Nanobody design against a SPOR domain-containing protein

The target was a SPOR domain-containing protein from Acetobacteraceae.

Target sequence: TLAALPAAAAPPSPVRSTGGVVVQLGALDSESGARSEWDRLARRAPEALQGRTPQVLRFERDGYPTMWRLRTGGFDSRDSASSFCDTIKSRGGACAVIGG

Starting nanobody, numbered sequentially along the chain: QVQLVESGGGSVQAGGSLRLSCAASGQTSSVYYYGWFRQAPGKEREGVAALYLRDGTTYYADSVKGRFTVSLDNAKNTVYLQMNSLKPEDTALYYCAASLSDFPLWYDADLYTYWGQGTQVTVSA

Backbone model:
């Protein structure tokens, strides 16, 4: 976990749990766009996405359009997530490791 | 690893100005974005401004556009947030953050790997 002082506003977390390492593959302006991006990546990097499932997460902030974050998990470590991201990037995709 | 240390917070009357500094050290060549976030008591952390290092593009929340300016001094590896025309609603704990992702959602705190401890800004009416 990450935590700080008595103020509730301290950077609260990176609260880490087992299996908390995920990657973000995109942020699309529609749910269907995020699902289409998963399909595109599956065609470009089938070996990387085999057996993995998409997580499509609505992301709302006041003053910004709603976005859908495309993520996938199941990584044992930050190193394995980083290797996955290297593969995705080599196939023309975006990828960021989150957590760890 | 990237270390970030904020300074420059304080108390000011409405209409005043402050400049926040964020000294970055470590493997800073891997950073794609420096971002400023803030959190007021009882509210979620929100993105304030960001600087994309590859082309110098700056991003601002609508609530601060025209009043705040983010910049970088490459020689000092220091990111600044110039805050002008401050309002009481700008009162918050301000954080500097660094993202190692070349990913365009600048206000998504989850994309920022390294964070400072925060510096308090208090704006009195």
């Amino acid at each position: 976990t990450l935590a700080a002082l008595p103020a509730a506003a301290a950077p609260p977390s990176p609260v880490r749990s087992t299996g908390g390492v995920v990657v973000q593959l995109g942020a699309l302006d529609s749910e269907s766009g995020a699902r289409s991006e998963w399909d595109r990546l599956a065609r470009r990097a089938p070996e990387a996405l085999q057996g993995r499932t998409p997580q499509v997460l609505r992301f709302e902030r006041d003053g910004y359009p709603t976005m859908w974050r495309l993520r996938t998990g199941g990584f044992d470590s930050r190193d394995s997530a980083s290797s996955f991201c290297d593969t995705i990037k080599s196939r023309g995709g975006a990828c960021a490791v989150i957590g760890g | 690893q990237v270390q970030l240390v904020e300074s420059g917070g304080g108390s000011v009357q409405a209409g005043g100005s402050l400049r926040l500094s964020c000294a970055a050290s470590g493997q800073t060549s891997s950073v794609y974005y420096y971002g400023w976030f803030r959190q007021a008591p009882g509210k979620e952390r929100e993105g304030v401004a960001a600087l994309y290092l590859r082309d110098g593009t700056t991003y601002y929340a609508d609530s601060v556009k025209g009043r705040f300016t983010v910049s970088l001094d490459n020689a000092k590896n220091t990111v600044y947030l110039q805050m002008n025309s401050l309002k009481p609603e700008d009162t918050a704990l301000y954080y500097c953050a660094a993202s190692l992702s070349d990913f365009p959602l600048w206000y998504d705190a989850d994309l920022y790997t390294y964070w400072g401890q925060g510096t308090q800004v208090t704006v009195s009416a």

All structures and binding outcomes here were computed predictions, and none was checked by experiment.

1. The starting nanobody served as the first template, the best design so far on which mutations were made. Two mutations went into its CDR3 loop, Asp110 to Leu and Thr113 to Met. Asp110 had formed salt bridges with target Arg69 and Arg71 and rested against Ile98, while Thr113 had grazed target Arg78. The predicted outcome was a large loss of binding. No reliable bound arrangement emerged, probably because leucine could not pair with the arginines, although the methionine may have contributed.

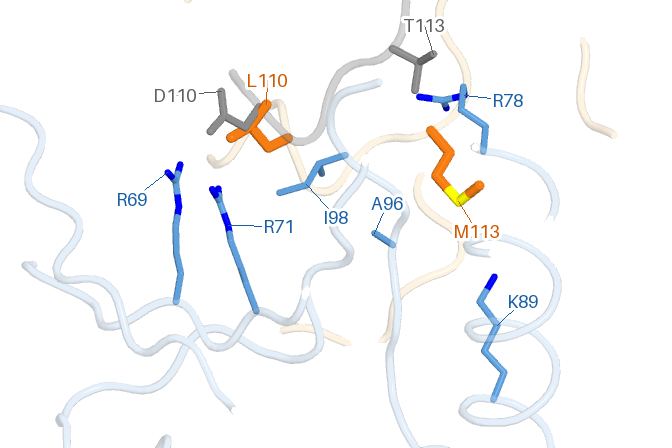
Asp110 to Leu and Thr113 to Met near target Arg69, Arg71, Arg78 and Ile98, with old side chains in gray, new ones in orange and target residues in blue. The close-ups each come from a single predicted structure, whose polar contacts are dashed; some don't hold up in repeat predictions, and the text doesn't count them.

2. Ser101 to Asn changed a binder residue that had only brushed target Ala96. The mutation left predicted binding about as it was, and the template was kept. Asparagine sat more fully against Ala96, but that contact apparently added little.

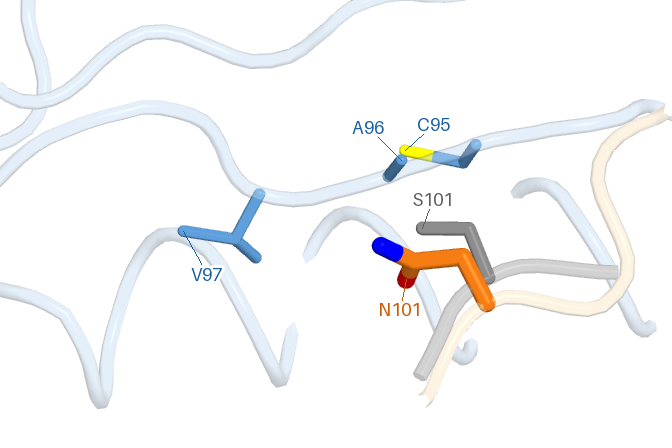
Ser101 to Asn beside target Cys95, Ala96 and Val97.

3. Thr113 to Ser removed a methyl group from a binder residue in marginal contact with target Arg78. Following this mutation, modelled binding was essentially unaltered, and the template stayed. Serine touched Arg78 just as lightly, suggesting that the methyl group had done little.

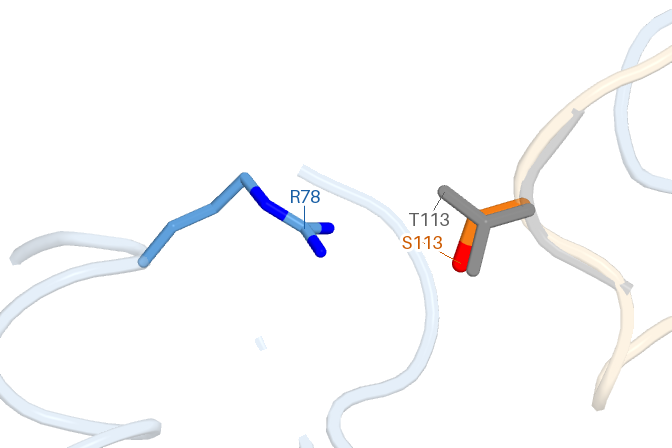
Thr113 to Ser beside target Arg78.

4. Asp108 to Tyr and Asp110 to Ser were made together. Binder Asp108 had lain against target Phe59 and formed a salt bridge with Arg69, and Asp110 had engaged Arg69, Arg71 and Ile98. The computed outcome was a large loss of binding, and neither mutation was kept. The nanobody could not be placed with confidence, plausibly because both acidic partners of these arginines were gone.

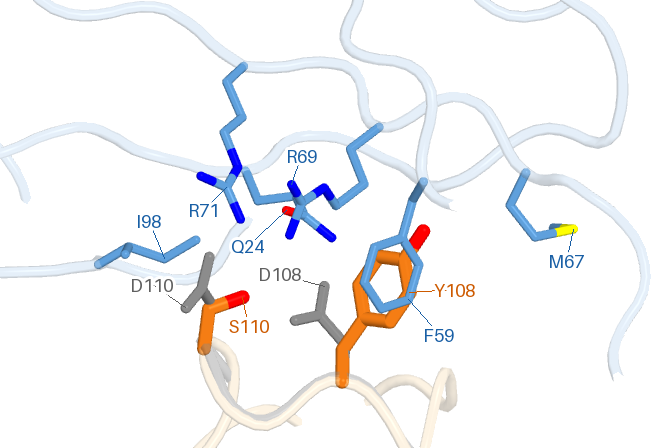
Asp108 to Tyr and Asp110 to Ser, overlaid on the template's pose, with target Phe59, Arg69, Arg71 and Ile98.

5. This design combined Tyr107 to Trp with Asp108 to Gly. Binder Tyr107 had nestled against target Phe59, Arg61 and Tyr64, and Asp108 had contacted Phe59 and paired with Arg69. The mutations weakened predicted binding and were dropped. The pose was too uncertain to show new contacts. Glycine removed a charge and may have loosened the loop, while tryptophan may have been too bulky, but these effects could not be separated.

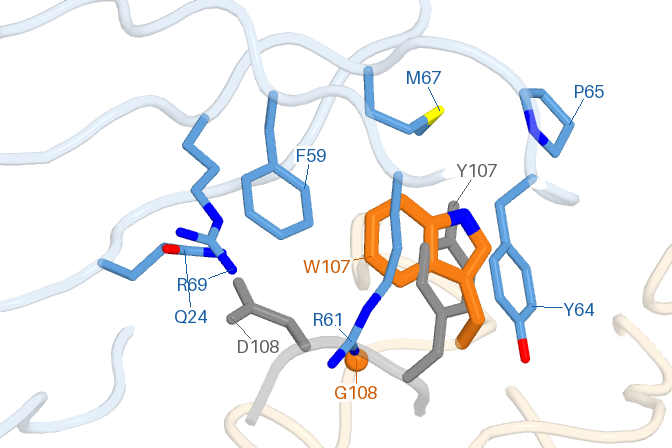
Tyr107 to Trp and Asp108 to Gly among target Phe59, Arg61, Tyr64 and Arg69.

6. Leu105 to Val came with Ala109 to Glu. Binder Leu105 had leaned on target Ala27 and Phe59, whereas Ala109 had no consistent partner. Following these mutations, predicted binding was greatly enhanced, and this design became the template. The nanobody shifted, Val105 met target Phe59 and Met67, and Glu109 still made no lasting contact. A salt bridge from the binder's framework Glu44 to target Arg61 was lost. These contacts did not clearly explain the gain. The smaller valine may have let the loop settle differently, or the added negative charge may have suited an arginine-rich surface.

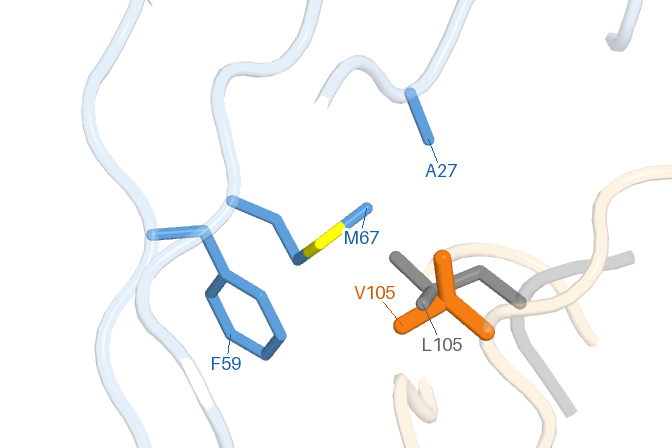
Leu105 to Val with target Ala27, Phe59 and Met67.

7. Leu100 to His and Leu111 to Met altered two lightly engaged binder residues. Leu100 had skimmed target Lys89, and Leu111 had skimmed Gln24, Ala96 and Ile98. The outcome was no real change in predicted binding, so the template stood. In a shifted pose, His100 still only grazed Lys89 and Met111 settled against Gln24. Binder Val105 exchanged target Phe59 for Ala27, and binder Phe103 lost its contact with Ala96. The gains and losses may simply have cancelled.

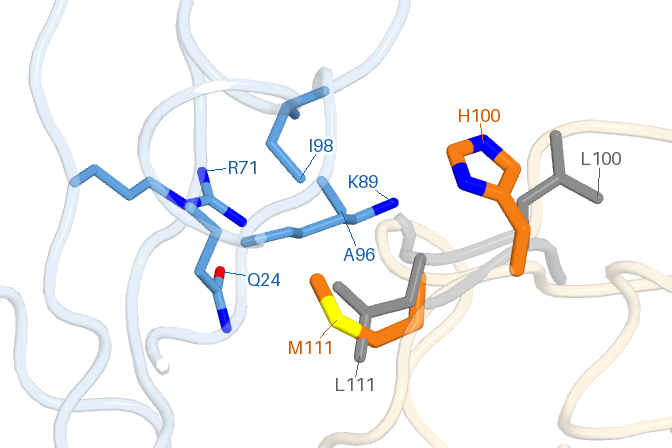
Leu100 to His and Leu111 to Met with target Gln24, Lys89, Ala96 and Ile98.

8. Tyr107 to Ile was paired with Asp110 to Gly. The binder's tyrosine had contacted target Phe59, Arg61 and Tyr64, and its aspartate had bridged Arg69 and Arg71 while touching Ile98. The pair sharply weakened modelled binding and was discarded. No dependable pose was found. Losing the broad aromatic ring, the negative charge or both could have been responsible.

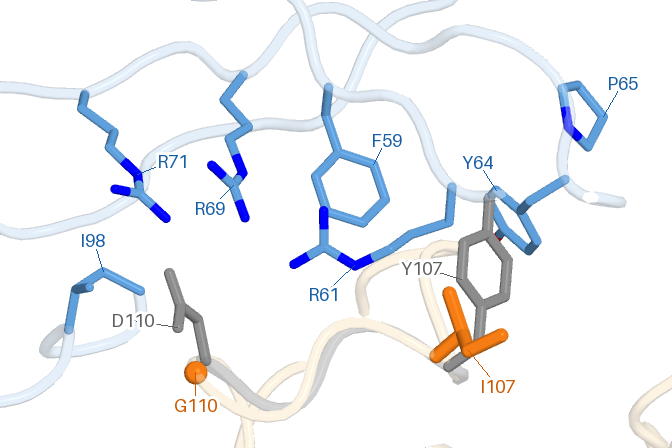
Tyr107 to Ile and Asp110 to Gly with target Phe59, Arg61, Tyr64, Arg69 and Arg71.

9. Asp108 to Tyr was now made alone, at the binder position that touched target Phe59 and paired with Arg69. Following this mutation, predicted binding was greatly reduced, and the template was retained. The complex had no convincing geometry. Because Asp110 remained, this design showed that position 108 mattered in its own right. An aromatic ring near Phe59 apparently could not substitute for a compact acid facing Arg69.

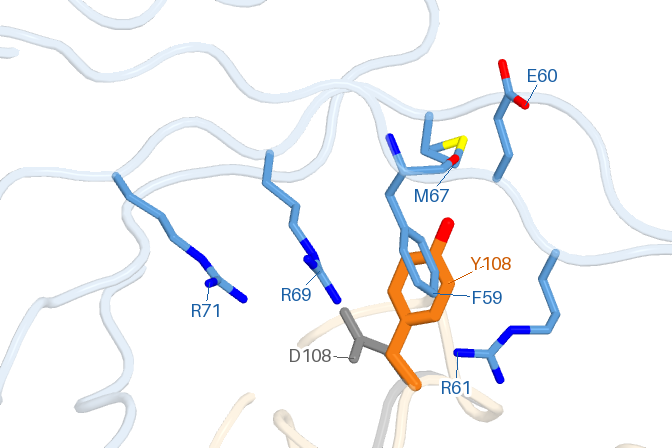
Asp108 to Tyr, overlaid on the template's pose, near target Phe59, Arg61 and Arg69.

10. Trp106 to Phe reduced the size of a binder ring that had rested on target Tyr64. The computed outcome was a loss of binding, so tryptophan stayed. Phenylalanine still met Tyr64, the pose moved, and binder Tyr107 gained a hydrogen bond to the backbone of target Pro65. The contacts alone did not account for the loss, though the larger tryptophan may have covered Tyr64 better.

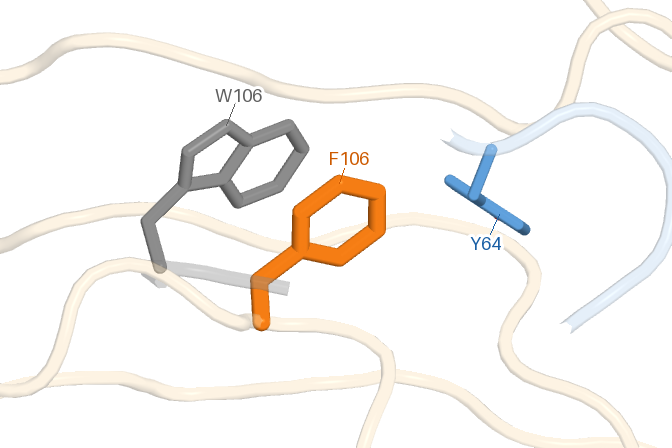
Trp106 to Phe beside target Tyr64.

11. Ser101 to Asp accompanied Asp108 to Val. Binder Ser101 had just reached target Ala96, and Asp108 had engaged Phe59 and Arg69. The mutations strongly weakened predicted binding and were not carried forward. No trustworthy pose remained. The loop's net charge was unchanged, which suggested that an acid elsewhere could not replace the one facing Arg69, although Asp101 may have carried its own cost.

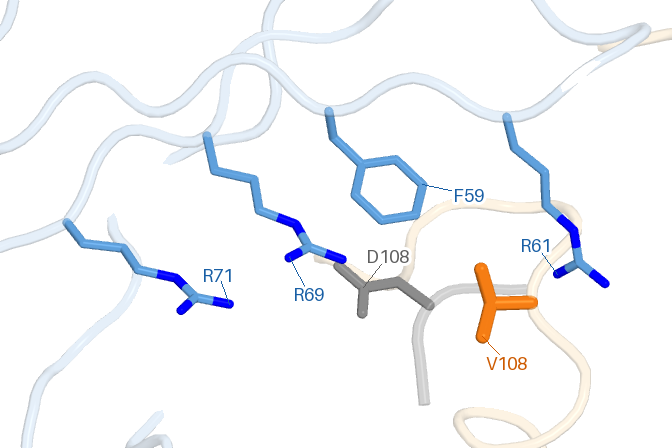
Asp108 to Val with target Phe59, Arg61, Arg69 and Arg71.

12. Ser101 to His and Leu111 to Tyr introduced rings at two binder positions. Both old residues had lightly touched target Ala96, and Leu111 had also brushed Gln24 and Ile98. Following these mutations, modelled binding was much reduced, and the template stayed. New contacts could not be assigned reliably. Asn101 and Met111 had been tolerated in separate designs, so one or both rigid rings may have crowded the target or disturbed the loop.

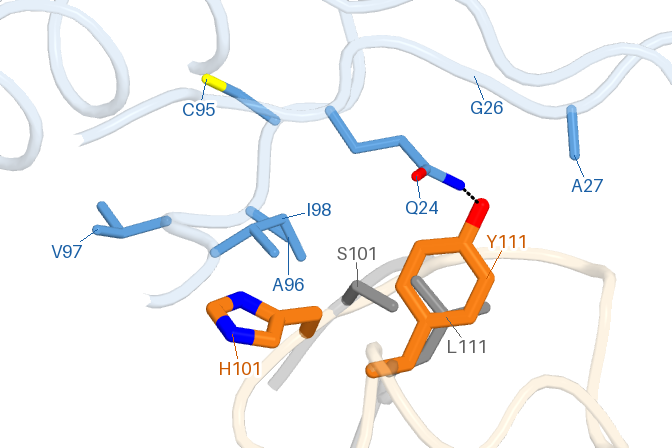
Ser101 to His and Leu111 to Tyr near target Gln24, Ala96 and Ile98.

13. Asp110 to Glu added one methylene group to the binder acid that paired with target Arg69 and Arg71 and lay against Ile98. The predicted outcome was a gain in binding, and this design became the template. Glutamate kept all those contacts. Elsewhere, binder Tyr107 gained a backbone hydrogen bond to target Arg61, Val105 moved from target Phe59 to Ala27, and Phe103 lost target Ala96. The longer side chain probably preserved the salt bridges while giving the loop room to adjust.

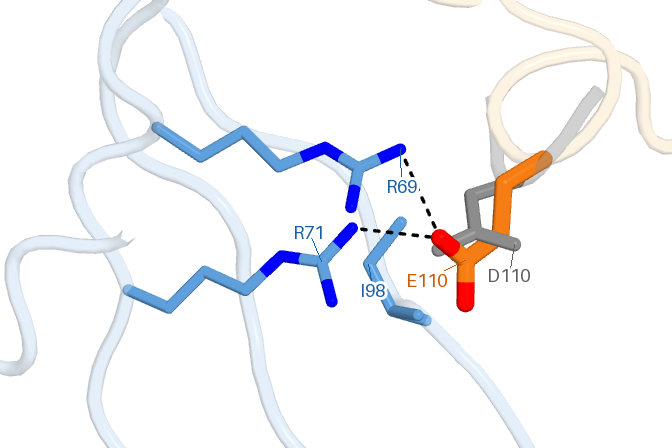
Asp110 to Glu with target Arg69, Arg71 and Ile98.

14. Glu110 to Asn placed a neutral amide where the binder had engaged target Arg69, Arg71 and Ile98. It greatly weakened predicted binding, and glutamate was kept. The pose shifted, and asparagine made only glancing contact with those residues, without salt bridges. Since the similarly sized aspartate had supported the interface, the missing charge was the likeliest cause.

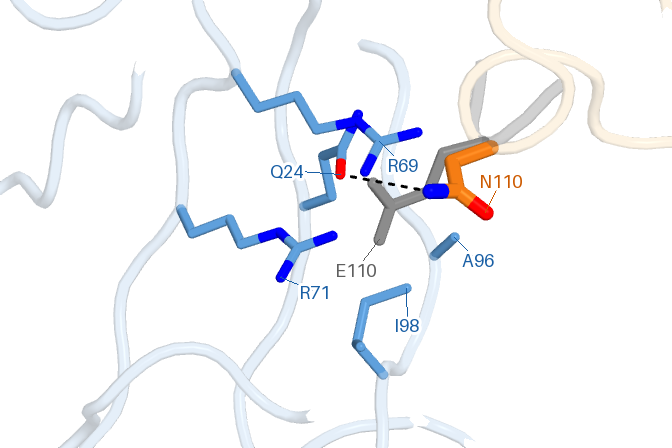
Glu110 to Asn, with the template overlaid on the new pose, near target Arg69, Arg71 and Ile98.

15. Tyr107 to Lys replaced the binder residue that lay against target Phe59, Arg61 and Tyr64 and made a backbone hydrogen bond to Arg61. Following this mutation, computed binding was sharply reduced, and the template was unchanged. The nanobody had no well-defined placement. Lysine lacked the flat surface suited to those aromatic neighbours, and its positive charge may have been repelled by Arg61.

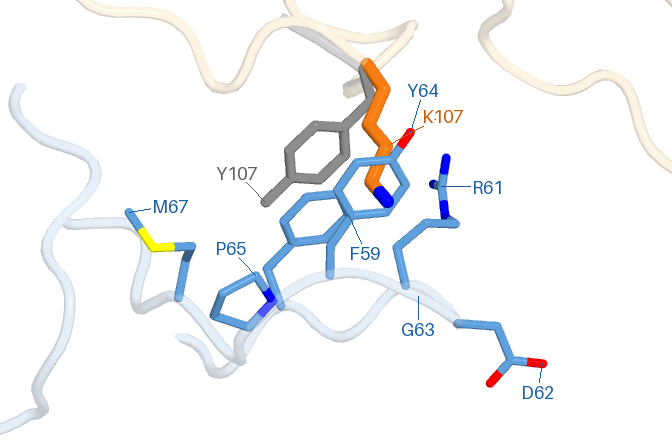
Tyr107 to Lys, overlaid on the template's pose, among target Phe59, Arg61 and Tyr64.

16. Phe103 to Tyr added a hydroxyl to a binder ring seated against target Gln24, Leu25, Gly26, Ala27, Ala94 and Cys95. The predicted outcome was a large loss of binding, so phenylalanine stayed. No credible pose was obtained. The ring probably fitted this patch closely, leaving a hydroxyl without space or a hydrogen-bonding partner.

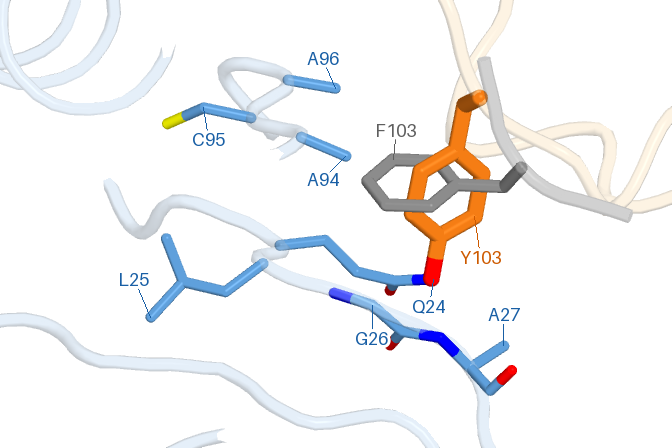
Phe103 to Tyr with target Gln24, Leu25, Gly26, Ala27, Ala94 and Cys95.

17. Leu100 to Asp was combined with Val105 to Gln. In this template, binder Leu100 had no persistent target contact, while Val105 rested against target Ala27 and Met67. The mutations strengthened predicted binding, and both were kept. In a shifted pose, Asp100 formed a salt bridge with target Arg78, Gln105 only brushed Ala27 and Met67, and binder Phe103 traded target Ala27 for Ala96. The new salt bridge was a plausible source of the gain, but neither mutation was tested alone.

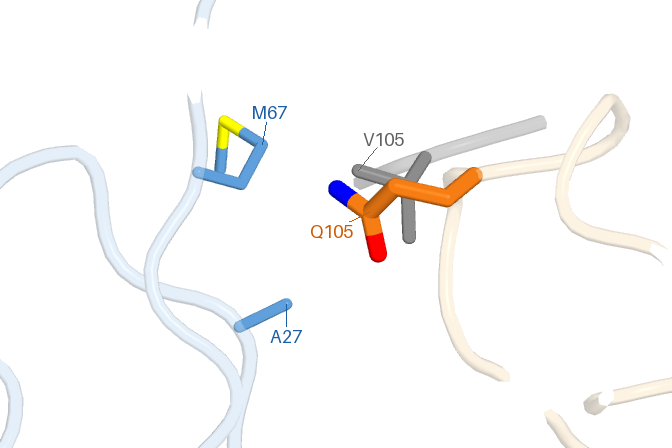
Val105 to Gln with target Ala27 and Met67.

Design 17 was the best overall, with a confidently modelled interface and far better predicted binding than the starting nanobody. Relative to the start, it carried Leu100 to Asp, Leu105 to Gln (by way of Val), Ala109 to Glu and Asp110 to Glu.

Final sequence: QVQLVESGGGSVQAGGSLRLSCAASGQTSSVYYYGWFRQAPGKEREGVAALYLRDGTTYYADSVKGRFTVSLDNAKNTVYLQMNSLKPEDTALYYCAASDSDFPQWYDEELYTYWGQGTQVTVSA

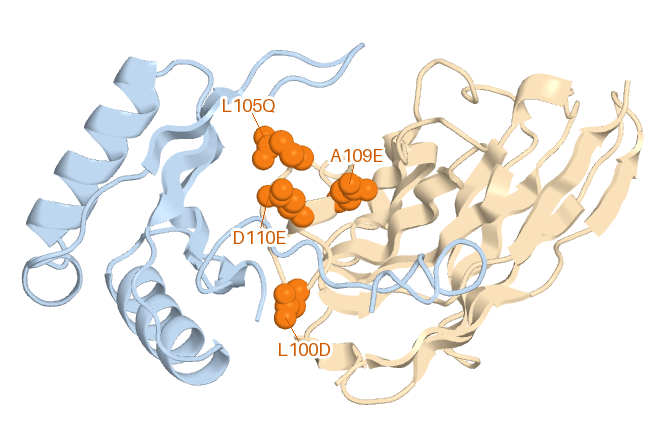
The whole final complex, with the target in pale blue, the binder in pale orange and side chains that differ from the start as orange spheres.

Against this target, the predictions favored a CDR3 loop that combined well-placed acids with aromatic rings. Binder Asp108 paired with target Arg69, and position 110 needed an acid for Arg69 and Arg71, with glutamate preferred over aspartate. In the best design, binder Asp100 also paired with target Arg78, which formed a hydrogen bond with binder Thr113, though the separate value of those contacts was untested. The favored rings were Phe103 on the target patch around Gly26 and Ala94, Trp106 on target Tyr64, and Tyr107 against target Phe59, Arg61 and Tyr64.

The predictions allowed several side chains at binder position 105 and modest changes at 101, 111 and 113. They disfavored every design that removed the charge at 108 or 110 or replaced Tyr107. They also argued against adding a hydroxyl at 103, shrinking the ring at 106, or placing rings at 101 and 111 together.